The target is a bacterial L,D-TPase catalytic domain-containing protein.

Target sequence: MTASTSVAIHHLRVIISRQVLEVLENREETSSLIASYPISSSKFGLGTEPGSYKTPLGKFFIAEKFGEGEPESMIFEARKATGMIAPLGGEQDYVLTRILWLSGLEPHNANTHDRFIYIHGTNQENLLGTPASHGCIRLRNTDIIELFDLVKESDRVEIV

Starting nanobody (both chains are numbered sequentially): QVQLQESGGGLVQPGGSLRLSCAASGFTISDYDLRWYRQAPGEEREFVAFIFSKLGITNYADSVKGRFTISRDNGKNTLYLQMNSLKPEDTAVYFCVAMGSFEPKSWGQGTQVTVSS

Here is the predicted structure of the unmutated complex.
């Protein structure tokens, strides 16, 4: 009769006030929260102005994904794996492990892709749960691997 | 009663065209993010295209970009997928979905598209 409930679509909800990223799994007749990860958003606050280092709000989708198969803590530059593994900690704000590159769906955040706003892993895992980035959404490296394996390009992201 | 109903599928030769329709009843499609997905036998459901209802922002899977066009007619409360230059790998059941903020408002039942010579 019906086989439509076997397919899932994932949506991500970033809740800035709680510094968490929630994963919603949607099937034809059910929706459920399947994961919640601590994150860091920008220490410079919320906004969309170019060069502001602020985290944008609103509705987005995952435009591109990078880092499949790379080892945990692989350092990325310009979406390319460098071959170097970051030590945990330190003051550097590395882009690690996996990258989900966001595109905006609303006029006020339409520049998000061109601002290079990512969801990615971080060497500063001890800062998760507090705003500590330069605009991107940062996750624990094991969490971004799990998230990366769940989501697909075009999946919805909402930052509230 | 909230429903989405797809139509317009069928058998077509490679290089041909089809236009799929997805008629909505019980809700207004202009309030939602509207999407097409497809599923080939033994495969997971694959994203095809979306149109974001406020601005008409569209996005397409790489495999269909340049060949498929998503659109809507708010007056007819209907979502469309124009499929040109069809290939055998486009063979699948095509589904429309109207998405709310975090969960689907409604799923269509699907319409079969078969591309073979």
């Amino acid at each position: 009769m019906t086989a439509s409930t076997s397919v899932a679509i994932h949506h991500l909800r970033v809740i800035i006030s709680r510094q968490v990223l929630e994963v919603l799994e949607n099937r034809e007749e059910t929706s459920s929260l399947i994961a919640s990860y601590p994150i860091s958003s920008s220490k410079f606050g919320l906004g969309t102005e170019p060069g502001s280092y602020k985290t944008p709000l609103g509705k987005f989708f995952i435009a591109e994904k990078f880092g499949e198969g790379e080892p945990e803590s692989m350092i990325f530059e310009a979406r390319k794996a460098t071959g170097m593994i970051a030590p945990l900690g330190g003051e550097q704000d590395y882009v690690l492990t996996r990258i989900l590159w966001l595109s905006g769906l609303e006029p006020h955040n339409a520049n998000t892709h061109d601002r290079f706003i990512y969801i990615h892993g971080t060497n500063q895992e001890n800062l998760l749960g507090t705003p500590a980035s330069h605009g991107c959404i940062r996750l624990r490296n094991t969490d971004i691997i799990e998230l990366f394996d769940l989501v697909k390009e075009s999946d919805r992201v909402e930052i509230v | 009663q909230v429903q989405l109903q797809e139509s317009g599928g069928g058998l077509v030769q490679p290089g041909g065209s089809l236009r799929l329709s997805c008629a909505a009843s019980g809700f207004t499609i202009s309030d939602y993010d509207l999407r097409w997905y497809r599923q080939a036998p033994g495969e997971e459901r694959e994203f095809v295209a979306f149109i974001f209802s406020k601005l008409g922002i569209t996005n397409y899977a790489d495999s269909v970009k340049g060949r498929f066009t998503i659109s809507r007619d708010n007056g007819k409360n209907t979502l469309y997928l124009q499929m040109n230059s069809l290939k055998p790998e486009d063979t699948a059941v095509y589904f429309c979905v109207a998405m709310g903020s975090f969960e689907p408002k409604s799923w269509g039942q699907g319409t079969q598209v078969t591309v073979s010579s």

All structures and binding effects described here are predicted by computation, not measured.

Step 1 makes the mutation Ser101Trp in the binder's CDR3, and predicted affinity is higher. Serine only grazes the target's Lys59 and Glu158. Tryptophan lies against both, reaches target Leu105 and Arg156, and hydrogen-bonds to Glu158 and, through its backbone, to target His11. The large ring probably helps by covering surface that serine leaves exposed. This design becomes the incumbent, the best so far and the basis for further mutation.

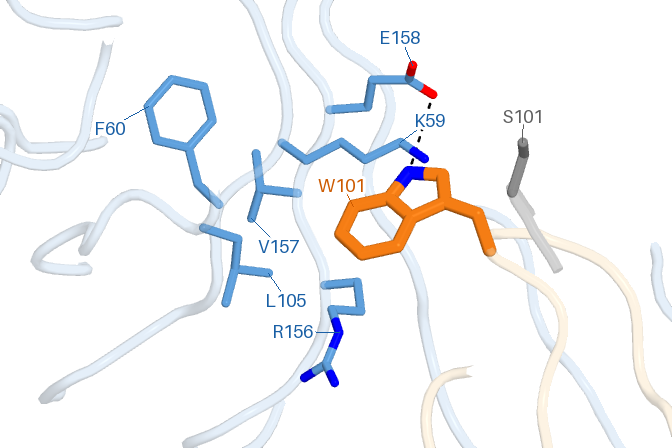
Ser101Trp among target Lys59, Leu105, Arg156 and Glu158, with the old side chain gray, the new one orange and target residues blue. Throughout, dashed lines are the polar contacts of just the one model drawn; some don't hold up in repeat predictions, and the text doesn't count them.

Step 2 combines Arg35Pro in CDR1 with Ser106Asn in CDR3, and the pair is predicted to destabilize the complex severely. In the incumbent, Arg35 sits near the like-charged target Arg156, while Ser106 has no lasting contact. The variant cannot be placed reliably on the target. Proline lacks a backbone NH and may disrupt the binder's strand, but the two effects cannot be separated. Both mutations are dropped.

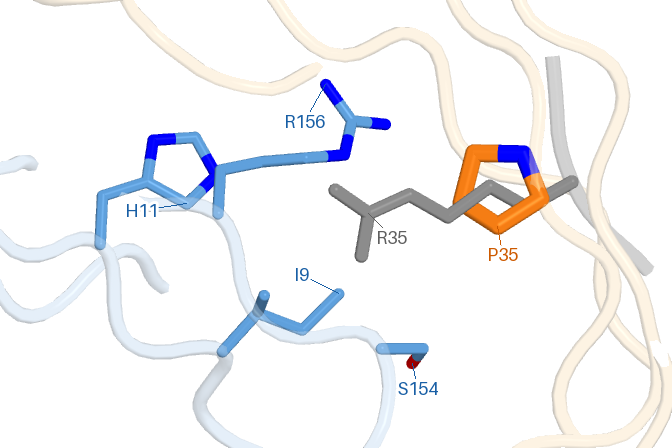
Arg35Pro near target Ile9, His11, Ser154 and Arg156.

Step 3 tries Phe52Tyr in CDR2, and predicted binding is essentially unchanged. Either ring rests against target Leu105, and the added hydroxyl finds no hydrogen-bond partner on the target. The incumbent keeps Phe52.

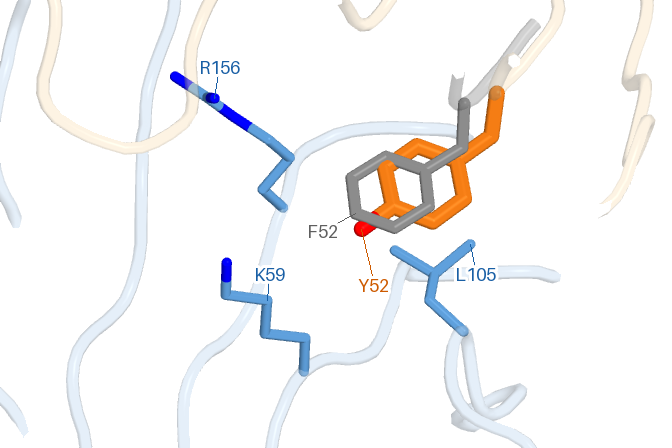
Phe52Tyr beside target Lys59, Leu105 and Arg156.

Step 4 reverses a CDR3 charge with Lys105Glu, and the modelled interaction gets stronger. Lysine has no consistent contact, whereas glutamate touches target Ile9. The backbones of binder Gly100 and Glu103 gain hydrogen bonds to target Arg156 and Asn26, respectively, although Trp101 loses its bond to Glu158. No new salt bridge appears, so the benefit may come from a better-seated loop. Glu105 is carried forward.

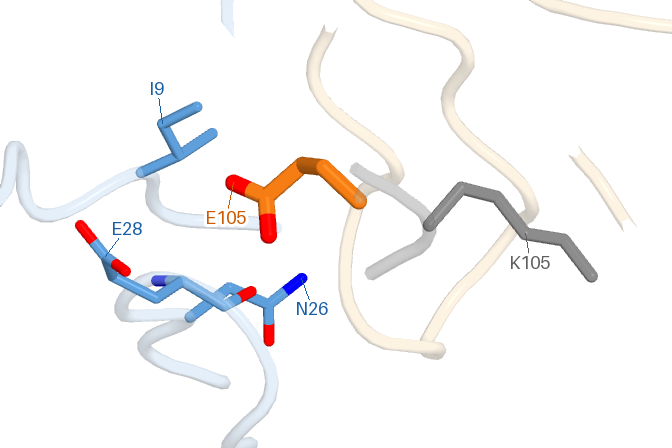
Lys105Glu with target Ile9, Asn26 and Glu28.

Step 5 introduces Leu55Ile in CDR2, and predicted affinity is lower. Leucine contacts Pro107 in a target loop, and isoleucine extends this to Leu105 and Glu106. Across the interface, however, binder Glu103 loses its backbone hydrogen bond to target Asn26, and binder Pro104 leaves target Thr30. These losses may outweigh the local gain, a reason to inspect the whole interface after any mutation. Leu55 stays.

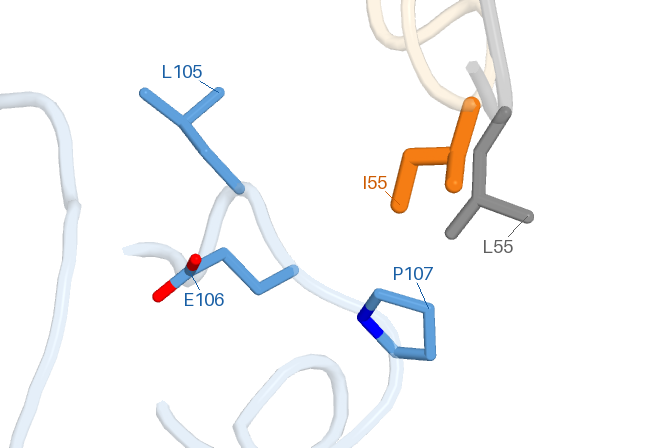
Leu55Ile at the target loop containing Leu105, Glu106 and Pro107.

Step 6 shortens a CDR2 side chain with Ile57Ala, which is strongly disfavored by the calculation. Isoleucine sits against target Leu105, and with alanine no dependable binding arrangement emerges. A lone methyl group is probably too short to maintain this hydrophobic contact, so Ile57 remains.

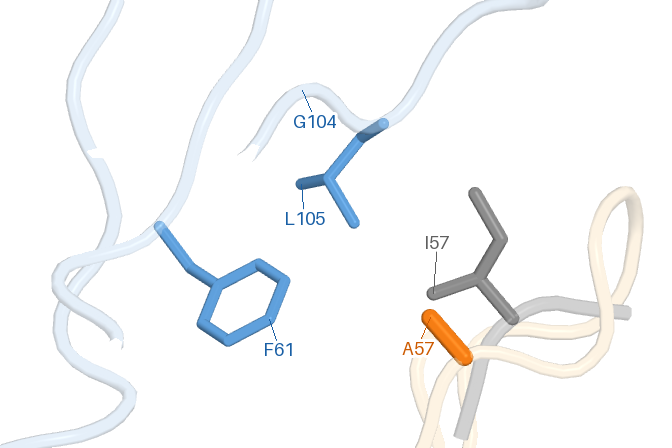
Ile57Ala near target Phe61, Gly104 and Leu105.

Step 7 tests Phe50His in CDR2, and predicted binding is much weaker. Phenylalanine meets the target's Phe61, Leu105 and Ser154, a largely nonpolar patch. The histidine variant's position on the target is uncertain. Histidine is also a ring, but its nitrogens need hydrogen-bond partners, and burying them here is likely costly. The incumbent stands.

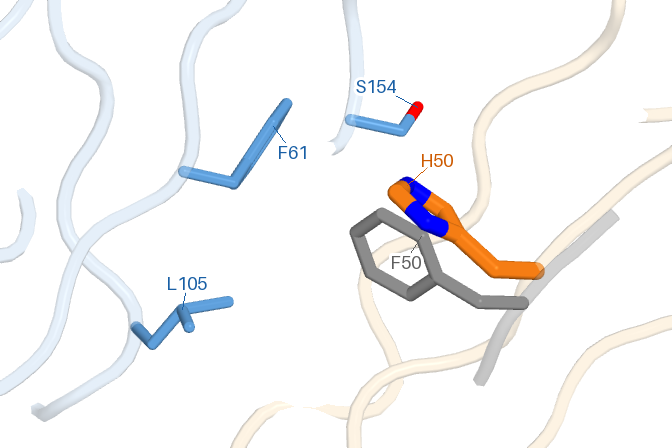
Phe50His facing target Phe61, Leu105 and Ser154.

Step 8 makes Gly100Glu in CDR3, and the modelled interaction stays about the same. Both residues hydrogen-bond to target Arg156 through the backbone, and binder Glu105 picks up a contact with target Asn26. The new carboxylate forms no salt bridge with the arginine: placing opposite charges in the same neighborhood does not ensure that they pair. Gly100 is retained.

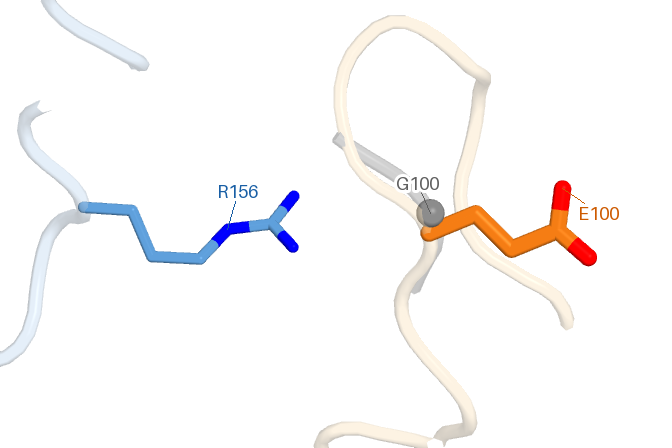
Gly100Glu next to target Arg156.

Step 9 brings Asp33Trp into CDR1, and predicted affinity falls steeply. Aspartate lies against target Arg156 and forms a salt bridge with it. Tryptophan removes the negative charge and adds considerable bulk, either of which could explain why the model no longer settles on a binding geometry. The mutation is discarded.

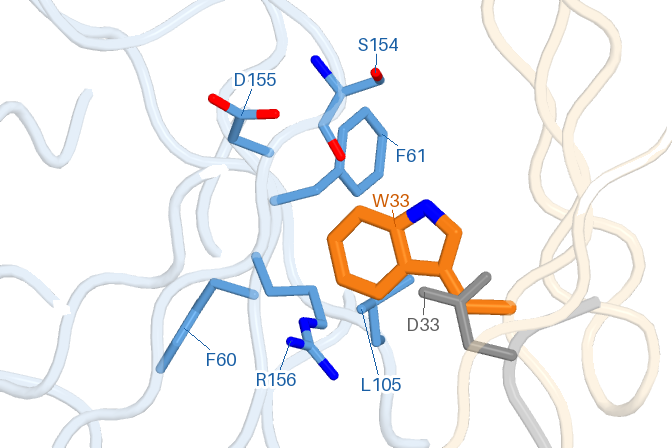
Asp33Trp among target Phe61, Leu105, Ser154, Asp155 and Arg156.

Step 10 pairs Met99Gly with Trp101Pro in CDR3, and the modelled interaction gets far weaker. Met99 touches target Ile9 and Arg156 and makes a backbone hydrogen bond to the latter, while Trp101 covers target Lys59, Leu105, Arg156 and Glu158. No trustworthy complex is found for the variant. Removing two large side chains and changing the loop's flexibility could both contribute, and neither mutation can be singled out. Neither is kept.

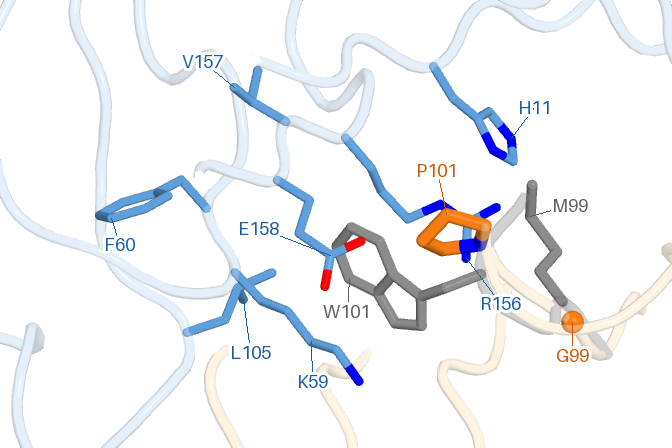
Trp101Pro and Met99Gly, with the variant overlaid on the earlier design's pose, near target His11, Lys59, Leu105, Arg156 and Glu158.

Step 11 returns to CDR2 with Phe50Asp, which is predicted to destabilize the complex greatly. Of phenylalanine's target partners, aspartate keeps Ser154 and loses Phe61 and Leu105. The binder shifts: its Phe52 and Ile57 meet target Phe61 and its Trp101 meets His11, but Ile57 leaves target Leu105 and Phe102 leaves target Leu12 and Arg13. Together with the histidine result, this suggests that the patch tolerates polar or charged groups poorly at position 50. The incumbent is unchanged.

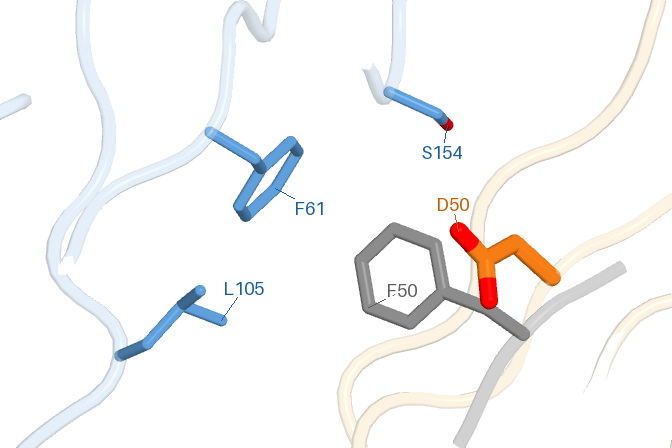
Phe50Asp with target Phe61, Leu105 and Ser154.

Step 12 combines Asp33Ser in CDR1 with Met99Arg in CDR3, and predicted binding is far weaker. Both original residues contact target Arg156, and the variant has no well-defined placement. Serine cannot supply the salt bridge, and arginine puts a positive charge where methionine met Arg156 and the nonpolar Ile9. Either could be responsible, and both are rejected.

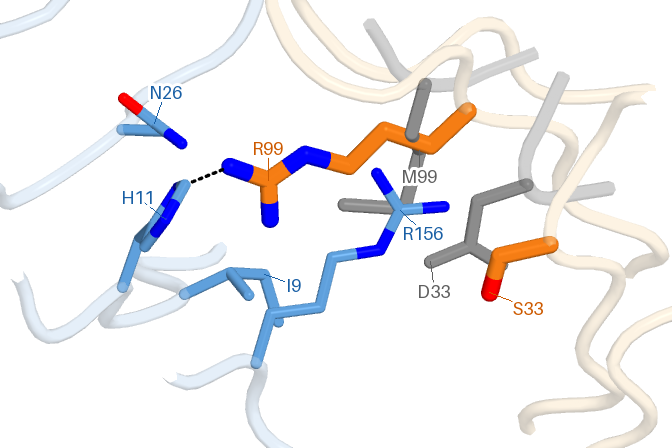
Met99Arg and Asp33Ser around target Ile9, His11, Asn26 and Arg156.

Step 13 changes adjacent CDR3 residues with Met99Asn and Gly100Tyr, a combination heavily disfavored by the calculation. In the incumbent, both positions hydrogen-bond to target Arg156 through the backbone. The variant cannot be docked with any certainty. Asparagine may be too polar beside target Ile9, or tyrosine may crowd the loop, but this step cannot distinguish the two. Met99 and Gly100 stay.

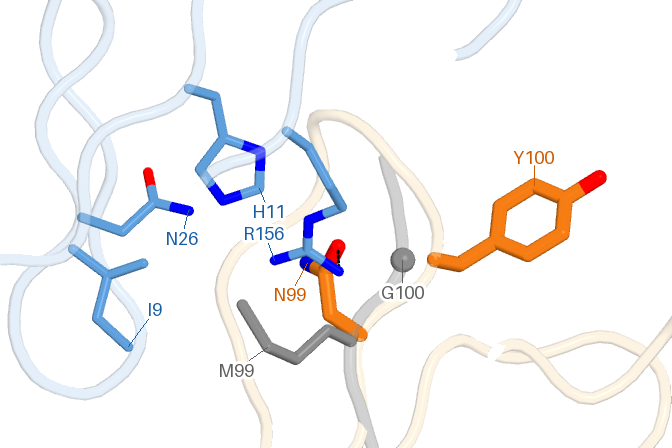
Met99Asn and Gly100Tyr near target Ile9, His11, Asn26 and Arg156.

Step 14 joins Phe50Val in CDR2 with Met99Leu in CDR3, and together they are predicted to stabilize the complex. Valine gives up target Phe61 and Leu105 and only brushes Ser154. Leucine keeps methionine's contact with target Arg156 but loses the backbone hydrogen bond and the contact with Ile9. Meanwhile, binder Phe52 gains target Phe61 and Arg156, and binder Leu55 gains target Leu105.

A smaller residue that is still nonpolar at position 50 may let its neighbors take over the patch without burying a polar group. The gain cannot be assigned to either mutation alone, and both enter the incumbent.

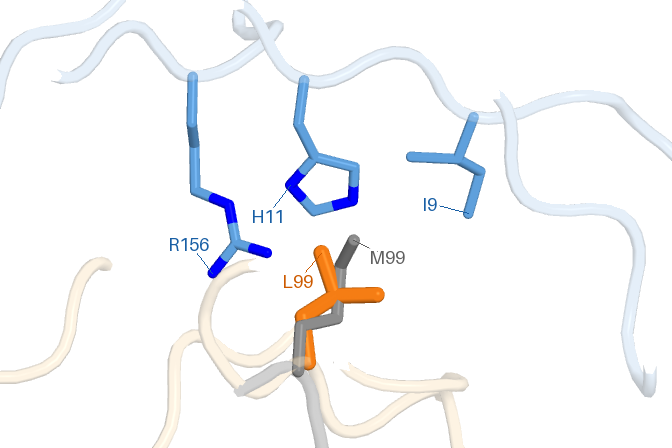
Met99Leu beside target Ile9, His11 and Arg156.

Step 15 tries Asp33Pro in CDR1, and predicted affinity is much lower. The salt bridge to target Arg156 is no longer possible, and the model finds no convincing way to seat the binder. Proline may also strain the backbone, but the tryptophan, serine and proline variants all lack the negative charge, which points to the salt bridge as a common cause. Asp33 is kept.

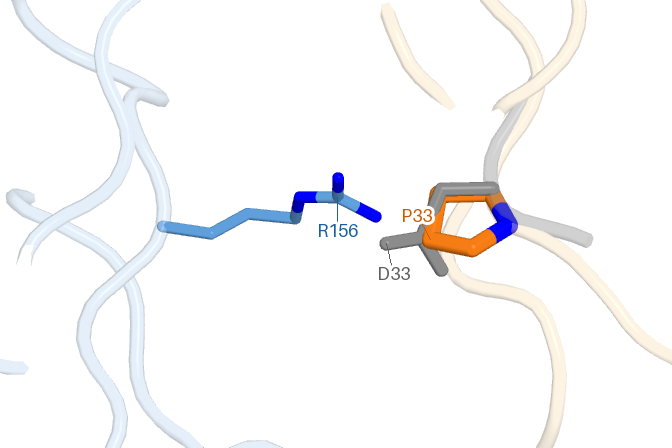
Asp33Pro near target Arg156, with the variant overlaid on the earlier design's pose.

Step 16 makes Trp101Tyr in CDR3, and predicted binding is stronger. Tryptophan contacts target Lys59, Leu105, Arg156, Val157 and Glu158. Tyrosine leaves these for target Leu24 as the binder shifts. Binder Ser53 gains a hydrogen bond to target Arg156, and binder Glu105 bonds to the backbone of target Ile9 and touches Asn26. In exchange, Gly100 loses its bond to Arg156, Leu55 leaves target Leu105, and Phe102 leaves target His11. The smaller ring may permit a better overall fit, although the contacts alone do not settle why. Tyr101 is carried forward.

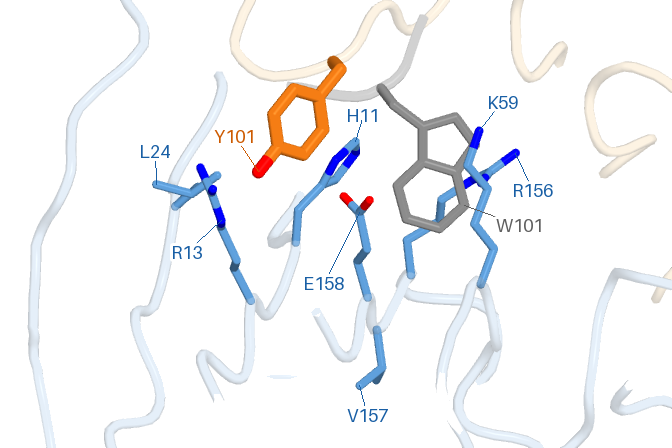
Trp101Tyr among target His11, Arg13, Leu24, Lys59, Arg156 and Glu158.

This incumbent is the best design overall. It differs from the start by Phe50Val, Met99Leu, Ser101Tyr and Lys105Glu, its predicted affinity is far higher, and its interface is modelled with confidence.

Final sequence: QVQLQESGGGLVQPGGSLRLSCAASGFTISDYDLRWYRQAPGEEREFVAVIFSKLGITNYADSVKGRFTISRDNGKNTLYLQMNSLKPEDTAVYFCVALGYFEPESWGQGTQVTVSS

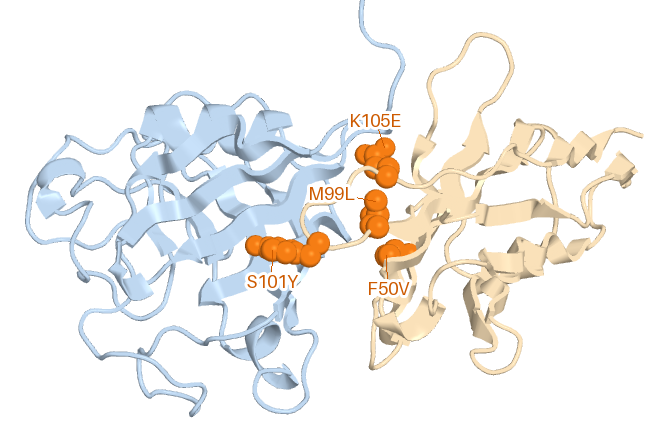
The whole final complex, with the target pale blue, the binder pale orange and side chains that differ from the start as orange spheres.

Against this target, the predictions favor a binder with an acidic residue facing target Arg156, supplied here by Asp33 and supported by a hydrogen bond from Ser53. In the final model, binder Arg35 also forms a salt bridge with target Asp155, and both Arg35 and binder Asn59 hydrogen-bond to target Ser154. Around target Phe61 and the Leu105 to Pro107 loop, the predictions favor hydrophobic CDR2 side chains: an aromatic ring at 52, leucine at 55, isoleucine at 57 and a nonpolar residue at 50, where valine suffices alongside Leu99.

In CDR3, they favor a hydrophobic residue at 99 against target Ile9, an aromatic at 101, preferably tyrosine, which joins Phe102 on target Leu24, and glutamate at 105 beside target Ile9, Asn26 and Arg27. The changes to avoid are removing the charge at 33, placing polar groups at 50, shortening Ile57 and swapping Leu55 for isoleucine. Every variant with a new proline, or with glycine or a polar residue at 99, is also strongly disfavored, though most of that evidence comes from paired mutations.